The target was a bacterial phosphohistidine phosphatase.

Target sequence: MRTLIVLRHAKAAQVPGLADRDRPLTERGERDAGRVGDEIRALGYEPDLVLCSPSLRTRRTAELAFPDRSVSFERDIYEAYADDLLALVRLQDPEAETLVLCGHNPGVHELALGLAGGDYGFRPGAFAVIQTGSAWVDLWPGEGRLVTHWDPKQA

Starting nanobody, numbered sequentially along the chain: QVQLQESGGGLVQPGGSLRLSCAASGRDFRHATKSWFRQAPGKEREFVAVALSSGDSAFYADSVQGRFTVSRDDAKNTVYLQMNSLKPEDTAVYYCAIYDYISDDDIDTYWGQGTQVTVSS

The two are predicted to dock like this:
Amino acid sequence: MRTLIVLRHAKAAQVPGLADRDRPLTERGERDAGRVGDEIRALGYEPDLVLCSPSLRTRRTAELAFPDRSVSFERDIYEAYADDLLALVRLQDPEAETLVLCGHNPGVHELALGLAGGDYGFRPGAFAVIQTGSAWVDLWPGEGRLVTHWDPKQA
Amino acid sequence: QVQLQESGGGLVQPGGSLRLSCAASGRDFRHATKSWFRQAPGKEREFVAVALSSGDSAFYADSVQGRFTVSRDDAKNTVYLQMNSLKPEDTAVYYCAIYDYISDDDIDTYWGQGTQVTVSS
């Protein structure tokens, strides 16, 4: 059994003149990123690896959610399309049982829908827990089972 | 304001084909994520396909892979579902859903009213 947690970065600030990749989290976003980590641990998941876009907002989200976990910063996640994200997941260590993928809409939302379906939005700090019996290299759209979806604004 | 209208459903024999359309109005959706869902009587709504916002790519549920194809005509604000080699198990109301990523904080989600597909001898 393998678990993929698809995570969208927490709420980021709009700062005129600042490059998109340098946008920081808001204070709300920082609190919500901590809540994301707490919720994932409460569900009983401990990631073996966190795959994270190198942008500031995704980096801070991953750091606050998983302060004691190995994080791999993957340039190819930044504003990636869902099929590129799936290709990246398929390349991961076959021994890893639980992965977190921290990225951006629309790619992360499309990936979650394509793998496991469901009819939910993907707001800042949202995540979907998806399980598969397949090896990562064999993961295919539609093969995932949605365990749960969580969104900090729903609380 | 925003309206989604599915069409193209009907009665068809096993092995037959249908083409569903979802015409959107009230907003330009060329950069939105477009999906098809279906719901059979007594069952939960299930994912069928998603047309990726990147353009020509789509993801399909395992049960329809190789038989169904999503396409889009952005000029007509329309997404299509070509359904081939239809089986009785494909009998359902088919819904179009659009996810519009208008800001970091929110996603506008729109649903059509559905179109019935019946596959029967």

All structures and outcomes described here were computed, and none was measured in an experiment.

## Mutant 1: S53R

Ser53, in the binder's CDR2, formed hydrogen bonds with the target's helical Glu110, including one through the backbone. Swapping it for arginine was expected to hurt greatly. Arg53 lay against the target's Tyr81 and Pro106 without pairing with the glutamate, and the binder's Asp104 lost its hydrogen bond to the target's Gln14. The long side chain probably could not reproduce serine's close polar fit.

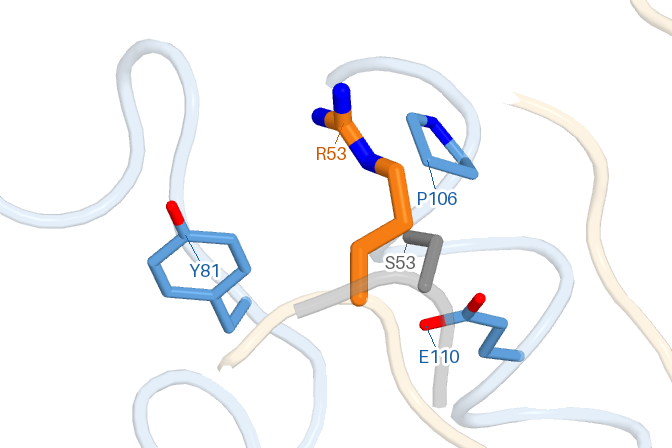
S53R beside the target's Tyr81, Pro106 and Glu110, with the old side chain gray, the new one orange and target residues blue. Only one of the repeated predictions is pictured each time, with dashes for its possible hydrogen bonds; the text follows the consensus of the predictions, so the two can differ.

## Mutant 2: S35R

The binder's Ser35, in CDR1, only grazed the target's Leu113. Arginine here was expected to hurt. It formed a salt bridge with the target's Asp119, but the binder shifted, and its framework residues Phe37 and Phe47 lost contact with the target's Gly118 and with Leu113 and Gly114, respectively. The new charge pair apparently did not repay the disturbed packing.

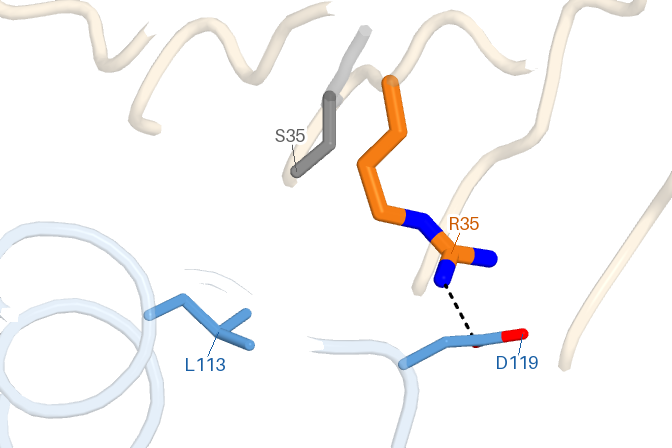
S35R with the target's Leu113 and Asp119.

## Mutant 3: I107V

Ile107, in the binder's CDR3, rested on Gly121 and Phe122 in a target loop. Shortening it to valine was expected to help, and this mutant became the best design so far. Val107 kept the contact with Phe122, while the binder's neighbouring Asp106 gained one with the target's Arg123. The smaller side chain may have let CDR3 settle more comfortably against the loop.

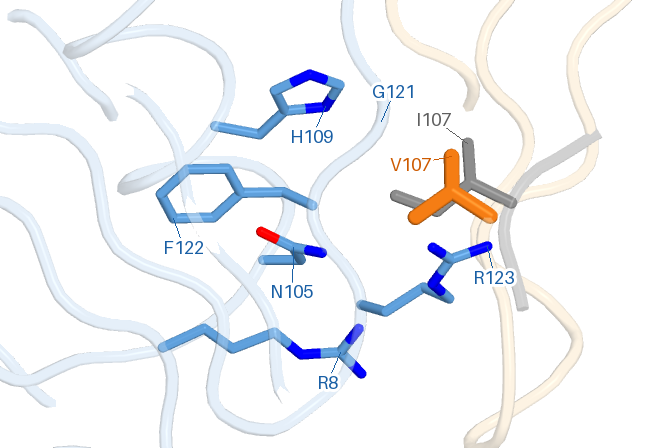
I107V with nearby target residues, including Gly121, Phe122 and Arg123.

## Mutant 4: Y101K + D104E + D105M

In CDR3, Tyr101 packed against the target's Asn105, Pro106 and His109 and hydrogen-bonded to the histidine, while Asp104 and Asp105 formed salt bridges with the target's Arg23 and Lys11, respectively. Together, the swaps were expected to hurt. Glu104 paired with the target's Arg8 and Arg23, but Met105 merely touched Lys11, and Lys101 brought a positive charge near Arg8. Repulsion, lost aromatic packing and the missing Lys11 salt bridge could all have contributed.

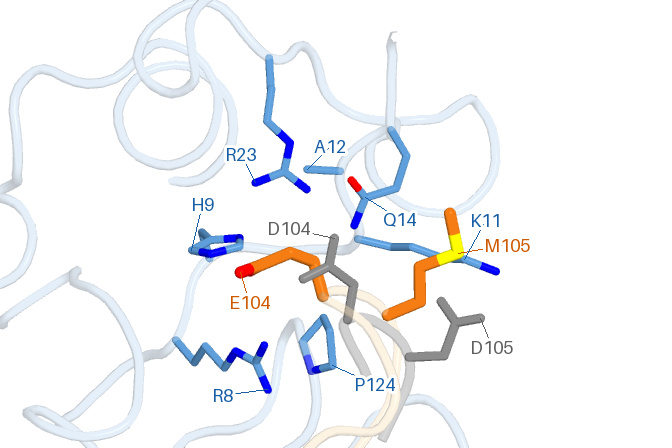
D104E + D105M among target residues including Arg8, Lys11, Gln14 and Arg23.

## Mutant 5: S54Y

Ser54 of CDR2 sat against the target's Tyr81. Compared with the best design so far, a tyrosine there was expected to hurt. Tyr54 touched the same residue, the binder's Leu52 lost contact with the target's Asp83, and the binder's Asp62 came near the like-charged Glu143 of the target. The ring seemed to add bulk without finding a new partner.

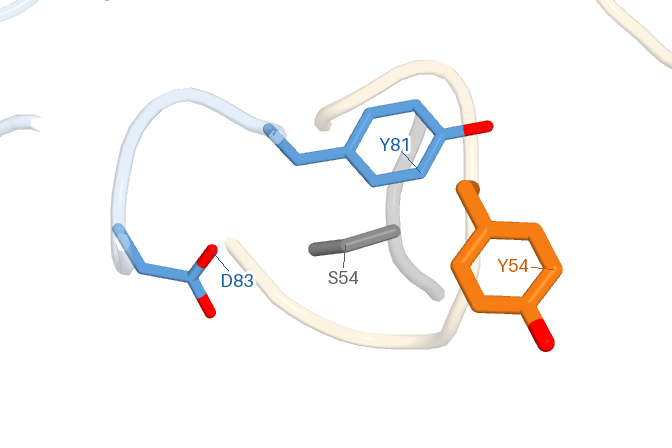
S54Y with the target's Tyr81 and Asp83.

## Mutant 6: L52Y + S57Q + D104L

The binder's Leu52 packed against the target's Ala82, Asp83 and Glu110, Ser57 hydrogen-bonded to that same Asp83, and Asp104 paired with the target's Arg23. The combination was expected to hurt badly. Tyr52 touched Ala82, Glu110 and Gly114, Gln57 met Asp83 without a hydrogen bond, and Leu104 traded the salt bridge for contact with Gln14 and a backbone hydrogen bond to Arg8. The binder's Phe47 and Phe59 also lost the target's Leu113 and Leu111, respectively, suggesting that a bulkier CDR2 disturbed the hydrophobic packing, although no swap was tested alone.

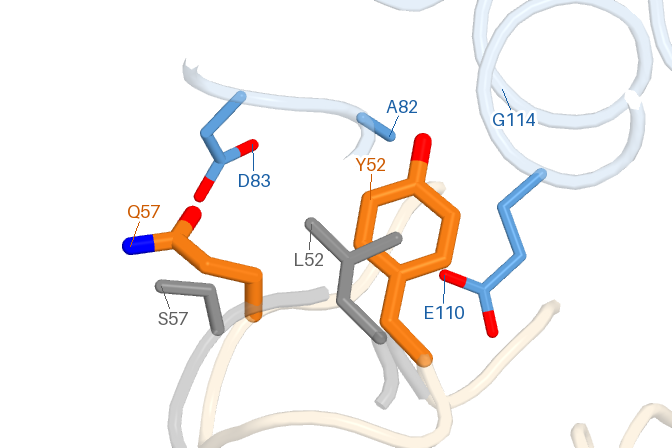
L52Y + S57Q with the target's Ala82, Asp83, Glu110 and Gly114.

## Mutant 7: T33L + L52F + V107S

Thr33 of CDR1 packed against and hydrogen-bonded to the target's Glu110, Leu52 lay beside the target's Ala82, Asp83 and Glu110, and Val107 touched the target's Phe122. These swaps were expected to hurt severely. The binder could no longer be placed reliably, so no new contacts could be assigned. Losing a hydroxyl, enlarging position 52 and removing a nonpolar contact were all plausible causes.

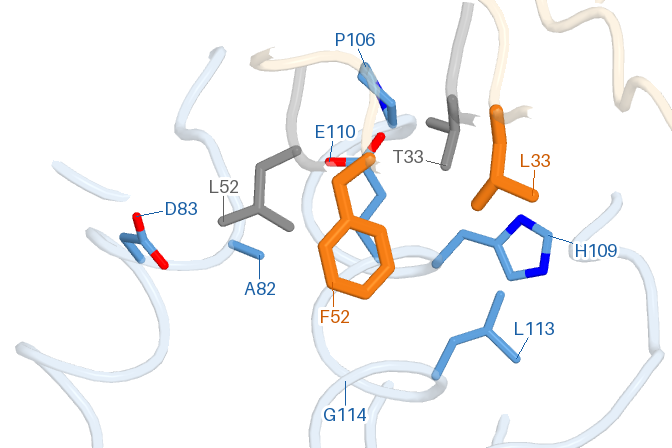
T33L + L52F with target residues including Ala82, Asp83, His109 and Glu110.

## Mutant 8: T33K + S53V + D105W

The binder's Thr33 and Ser53 both hydrogen-bonded to the target's Glu110, and Asp105 paired with the target's Lys11. Replacing all three was expected to hurt a great deal. Again, no dependable arrangement of the complex emerged. Removing both hydroxyls near Glu110 together with a salt bridge may have left too little to orient the binder.

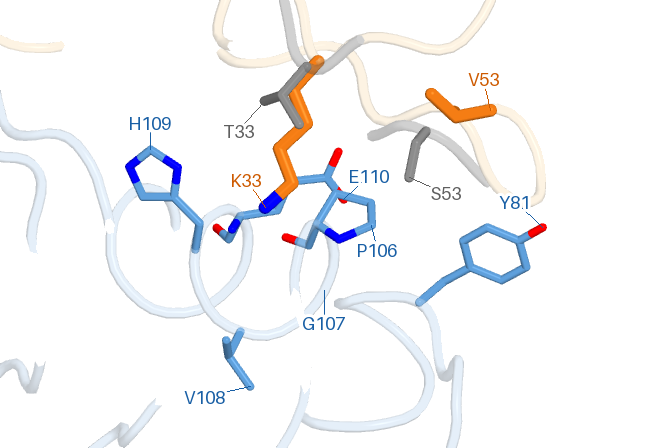
T33K + S53V laid onto the earlier design's pose, near target residues including Tyr81, Pro106 and Glu110.

## Mutant 9: T33R

This swap changed only the binder's Thr33, which touched and hydrogen-bonded to the target's Glu110. It was expected to hurt greatly. Arg33 did form a salt bridge with Glu110, but the binder adopted a different orientation. Together with the leucine and lysine mutants, this suggested that position 33 had little room for a longer side chain, even one of complementary charge.

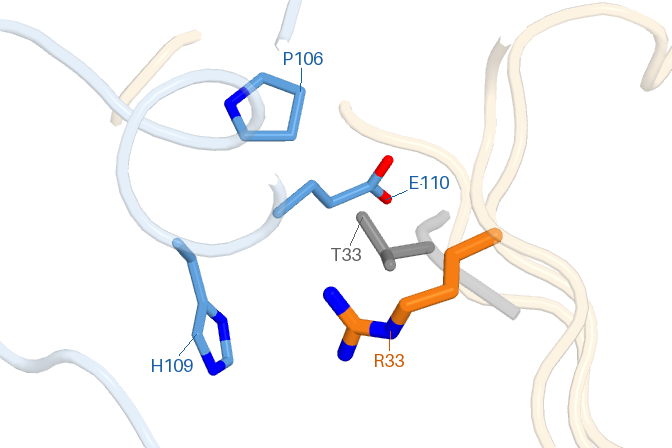
T33R with the target's Pro106, His109 and Glu110.

## Mutant 10: S53R

The swap of the binder's Ser53, a hydrogen-bond partner of the target's Glu110, was repeated in the design carrying Val107. Once more it was expected to hurt badly. Arg53 touched the target's Pro106 and kept the backbone hydrogen bond to Glu110, but not the other one. The serine hydroxyl itself therefore seemed to matter.

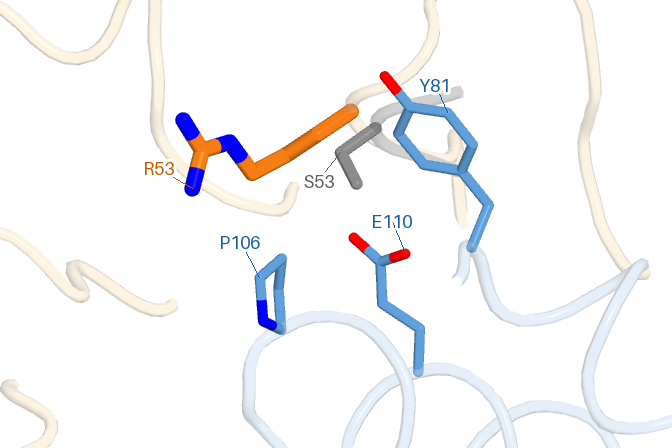
S53R with the target's Tyr81, Pro106 and Glu110.

## Mutant 11: H31F

His31, in CDR1, had no persistent contact with the target. Phenylalanine in its place was expected to help, and it joined Val107 in the best design so far. Phe31 made no lasting contact either, and the binder's Ser57 lost its hydrogen bond to the target's Asp83. The contacts did not explain the gain, though an effect on the shape of CDR1 was possible.

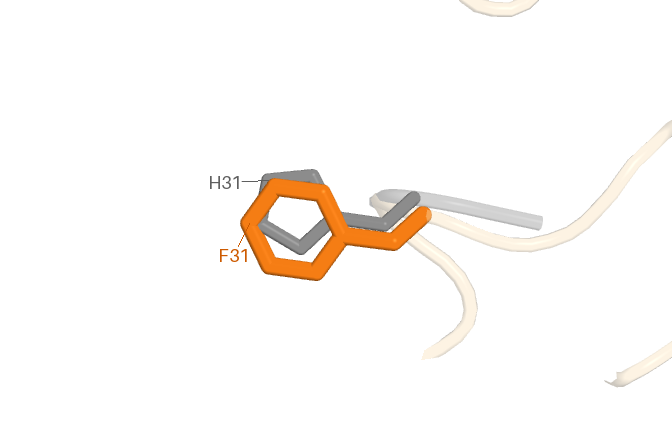
H31F, with no target residue close enough to be drawn.

## Mutant 12: Y99S

Tyr99 of CDR3 packed against the target's His109, Leu113 and Gly121, spanning a helix and the following loop. Cutting it back to serine was expected to hurt. Ser99 only brushed His109, and the binder's Val107 lost contact with the target's Phe122. The ring probably filled this space and supported the neighbouring part of CDR3.

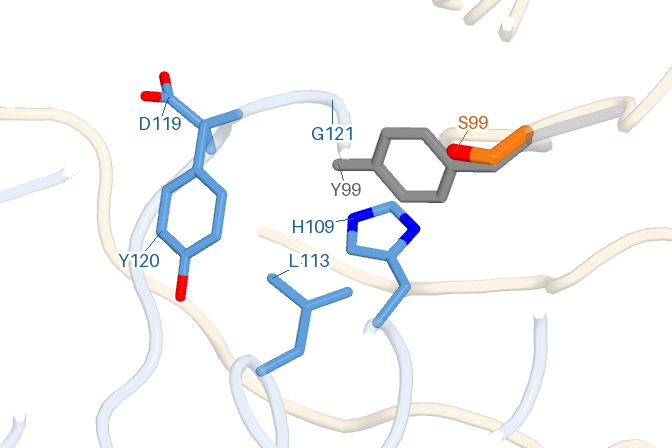
Y99S with the target's His109, Leu113, Asp119, Tyr120 and Gly121.

## Mutant 13: D28T + F29L + A32S

None of the binder's Asp28, Phe29 and Ala32, all in CDR1, consistently touched the target. Changing them together was expected to hurt. Their replacements also stayed clear of it, and the binder's Ser57 even regained its hydrogen bond to the target's Asp83. With no explanation at the interface, the cost may have lain in the loop's own structure.

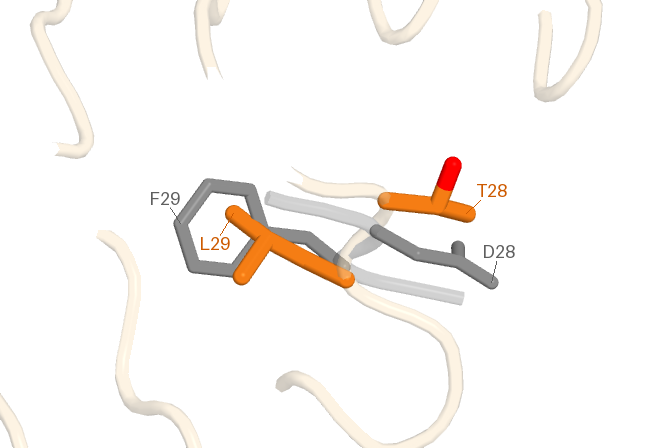
D28T + F29L, with no target residue near enough to be drawn.

## Mutant 14: I102Y + S103N + D104P

In CDR3, Ile102 had no regular target contact, Ser103 grazed the target's Arg8, and Asp104 formed salt bridges with the target's Arg8 and Arg23. This set was expected to help, and all three swaps entered the best design so far. Tyr102 and Asn103 made no lasting contacts, while Pro104 accepted a backbone hydrogen bond from Arg8. Elsewhere, the binder's Thr33 switched its hydrogen bond from the target's Glu110 to His109, and the binder's Val50 gained contact with Glu110 as Leu52 lost it. Proline may have stiffened the loop in a useful shape, but its contribution could not be separated from the others.

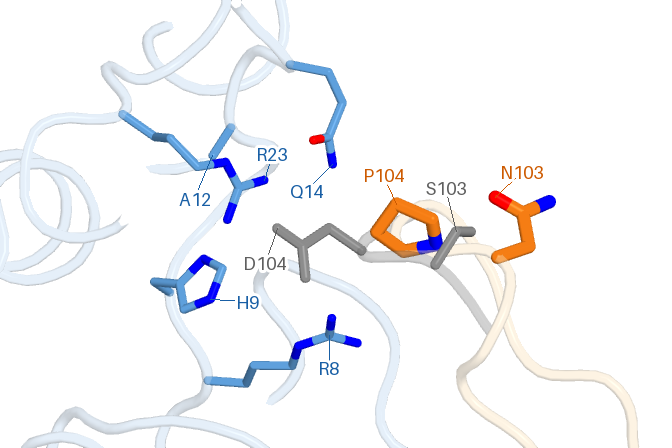
S103N + D104P with target residues including Arg8, Gln14 and Arg23.

## Mutant 15: A32S

The binder's Ala32 now lay at the edge of the interface, just reaching the target's Glu110. Serine was expected to make little difference and was not kept. Ser32 skimmed the target's Pro106 and Glu110, and the binder's Asp105 lost a backbone hydrogen bond to the target's Lys153. This tolerance hinted that D28T or F29L accounted for the cost in mutant 13, although the background had since changed.

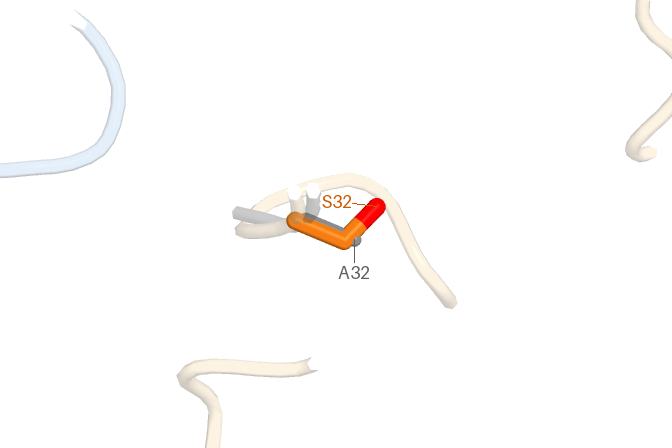
A32S, with no target residue close enough to be drawn.

## Mutant 16: F59L

Phe59 of CDR2 occupied a largely nonpolar patch formed by the target's Ala82, Asp83, Leu86, Leu111, Gly114 and Pro141. Leucine was expected to hurt severely. Leu59 reached only Asp83 and Pro141, and the binder's Thr33 slipped from the target's His109 back to Glu110. Hydrophobicity alone was apparently insufficient, as the patch seemed to need the breadth of an aromatic ring.

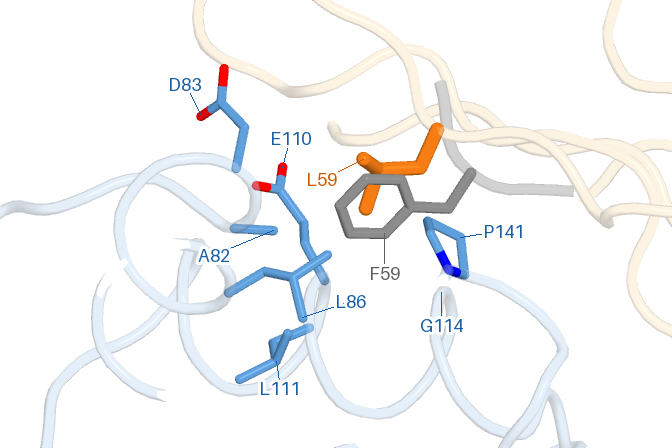
F59L with target residues including Ala82, Asp83, Leu86, Leu111, Gly114 and Pro141.

## Mutant 17: Y99H

The binder's Tyr99 by now packed against the target's His109, Tyr120 and Gly121 and hydrogen-bonded to its Asp119. The swap to histidine was expected to hurt. His99 retained only the contact with His109, and the binder's Asp105 lost its backbone hydrogen bond to the target's Lys153. Like serine, the smaller ring was probably too short to reach the target loop.

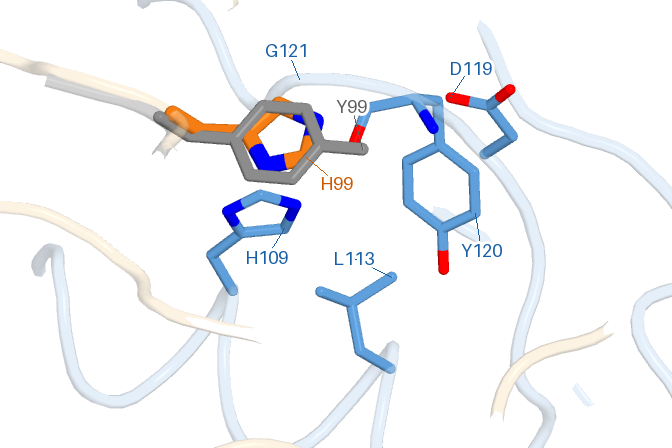
Y99H with the target's His109, Leu113, Asp119, Tyr120 and Gly121.

## The final design and the target's preferences

The best design overall was mutant 14, carrying H31F + I102Y + S103N + D104P + I107V. It had a confidently modelled interface and was predicted to be far better than the starting nanobody.

Final sequence: QVQLQESGGGLVQPGGSLRLSCAASGRDFRFATKSWFRQAPGKEREFVAVALSSGDSAFYADSVQGRFTVSRDDAKNTVYLQMNSLKPEDTAVYYCAIYDYYNPDDVDTYWGQGTQVTVSS

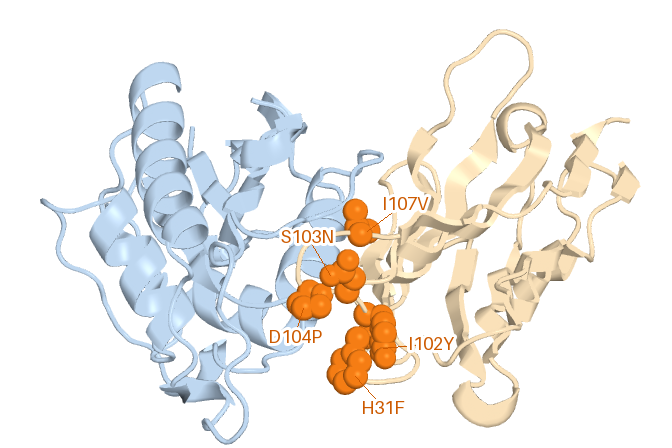
The final complex, with the target pale blue, the binder pale orange and side chains that differ from the start as orange spheres.

The predictions favored aromatic side chains over the target's helical face. The binder's Phe59 filled the patch around the target's Leu86 and Leu111, and its Tyr99 spanned from the target's His109 to Asp119; smaller replacements were expected to hurt at both positions. The binder's Tyr101 also lay against His109, though it was never changed alone, and framework residues Phe37, Phe47 and Trp111 covered the target's stretch from Leu113 to Asp119.

Near the target's Tyr81, His109 and Glu110, the predictions favored small hydroxyl-bearing residues at binder positions 33, 53 and 54. Valine was preferred to isoleucine at binder position 107, and Phe31 and the Tyr102, Asn103 and Pro104 segment were favored for less certain reasons. The binder's Asp105 and Asp106 complemented the target's Lys11, Arg123 and Lys153, whereas the salt bridges from binder position 104 were dispensable in that new segment.

The changes to avoid, according to the predictions, were shrinking the aromatic anchors, adding bulk at binder position 54, and placing arginine at binder positions 33, 35 or 53. Even where such an arginine found an acidic partner on the target, the design was expected to suffer, so close fit appeared to matter more than an added charge pair.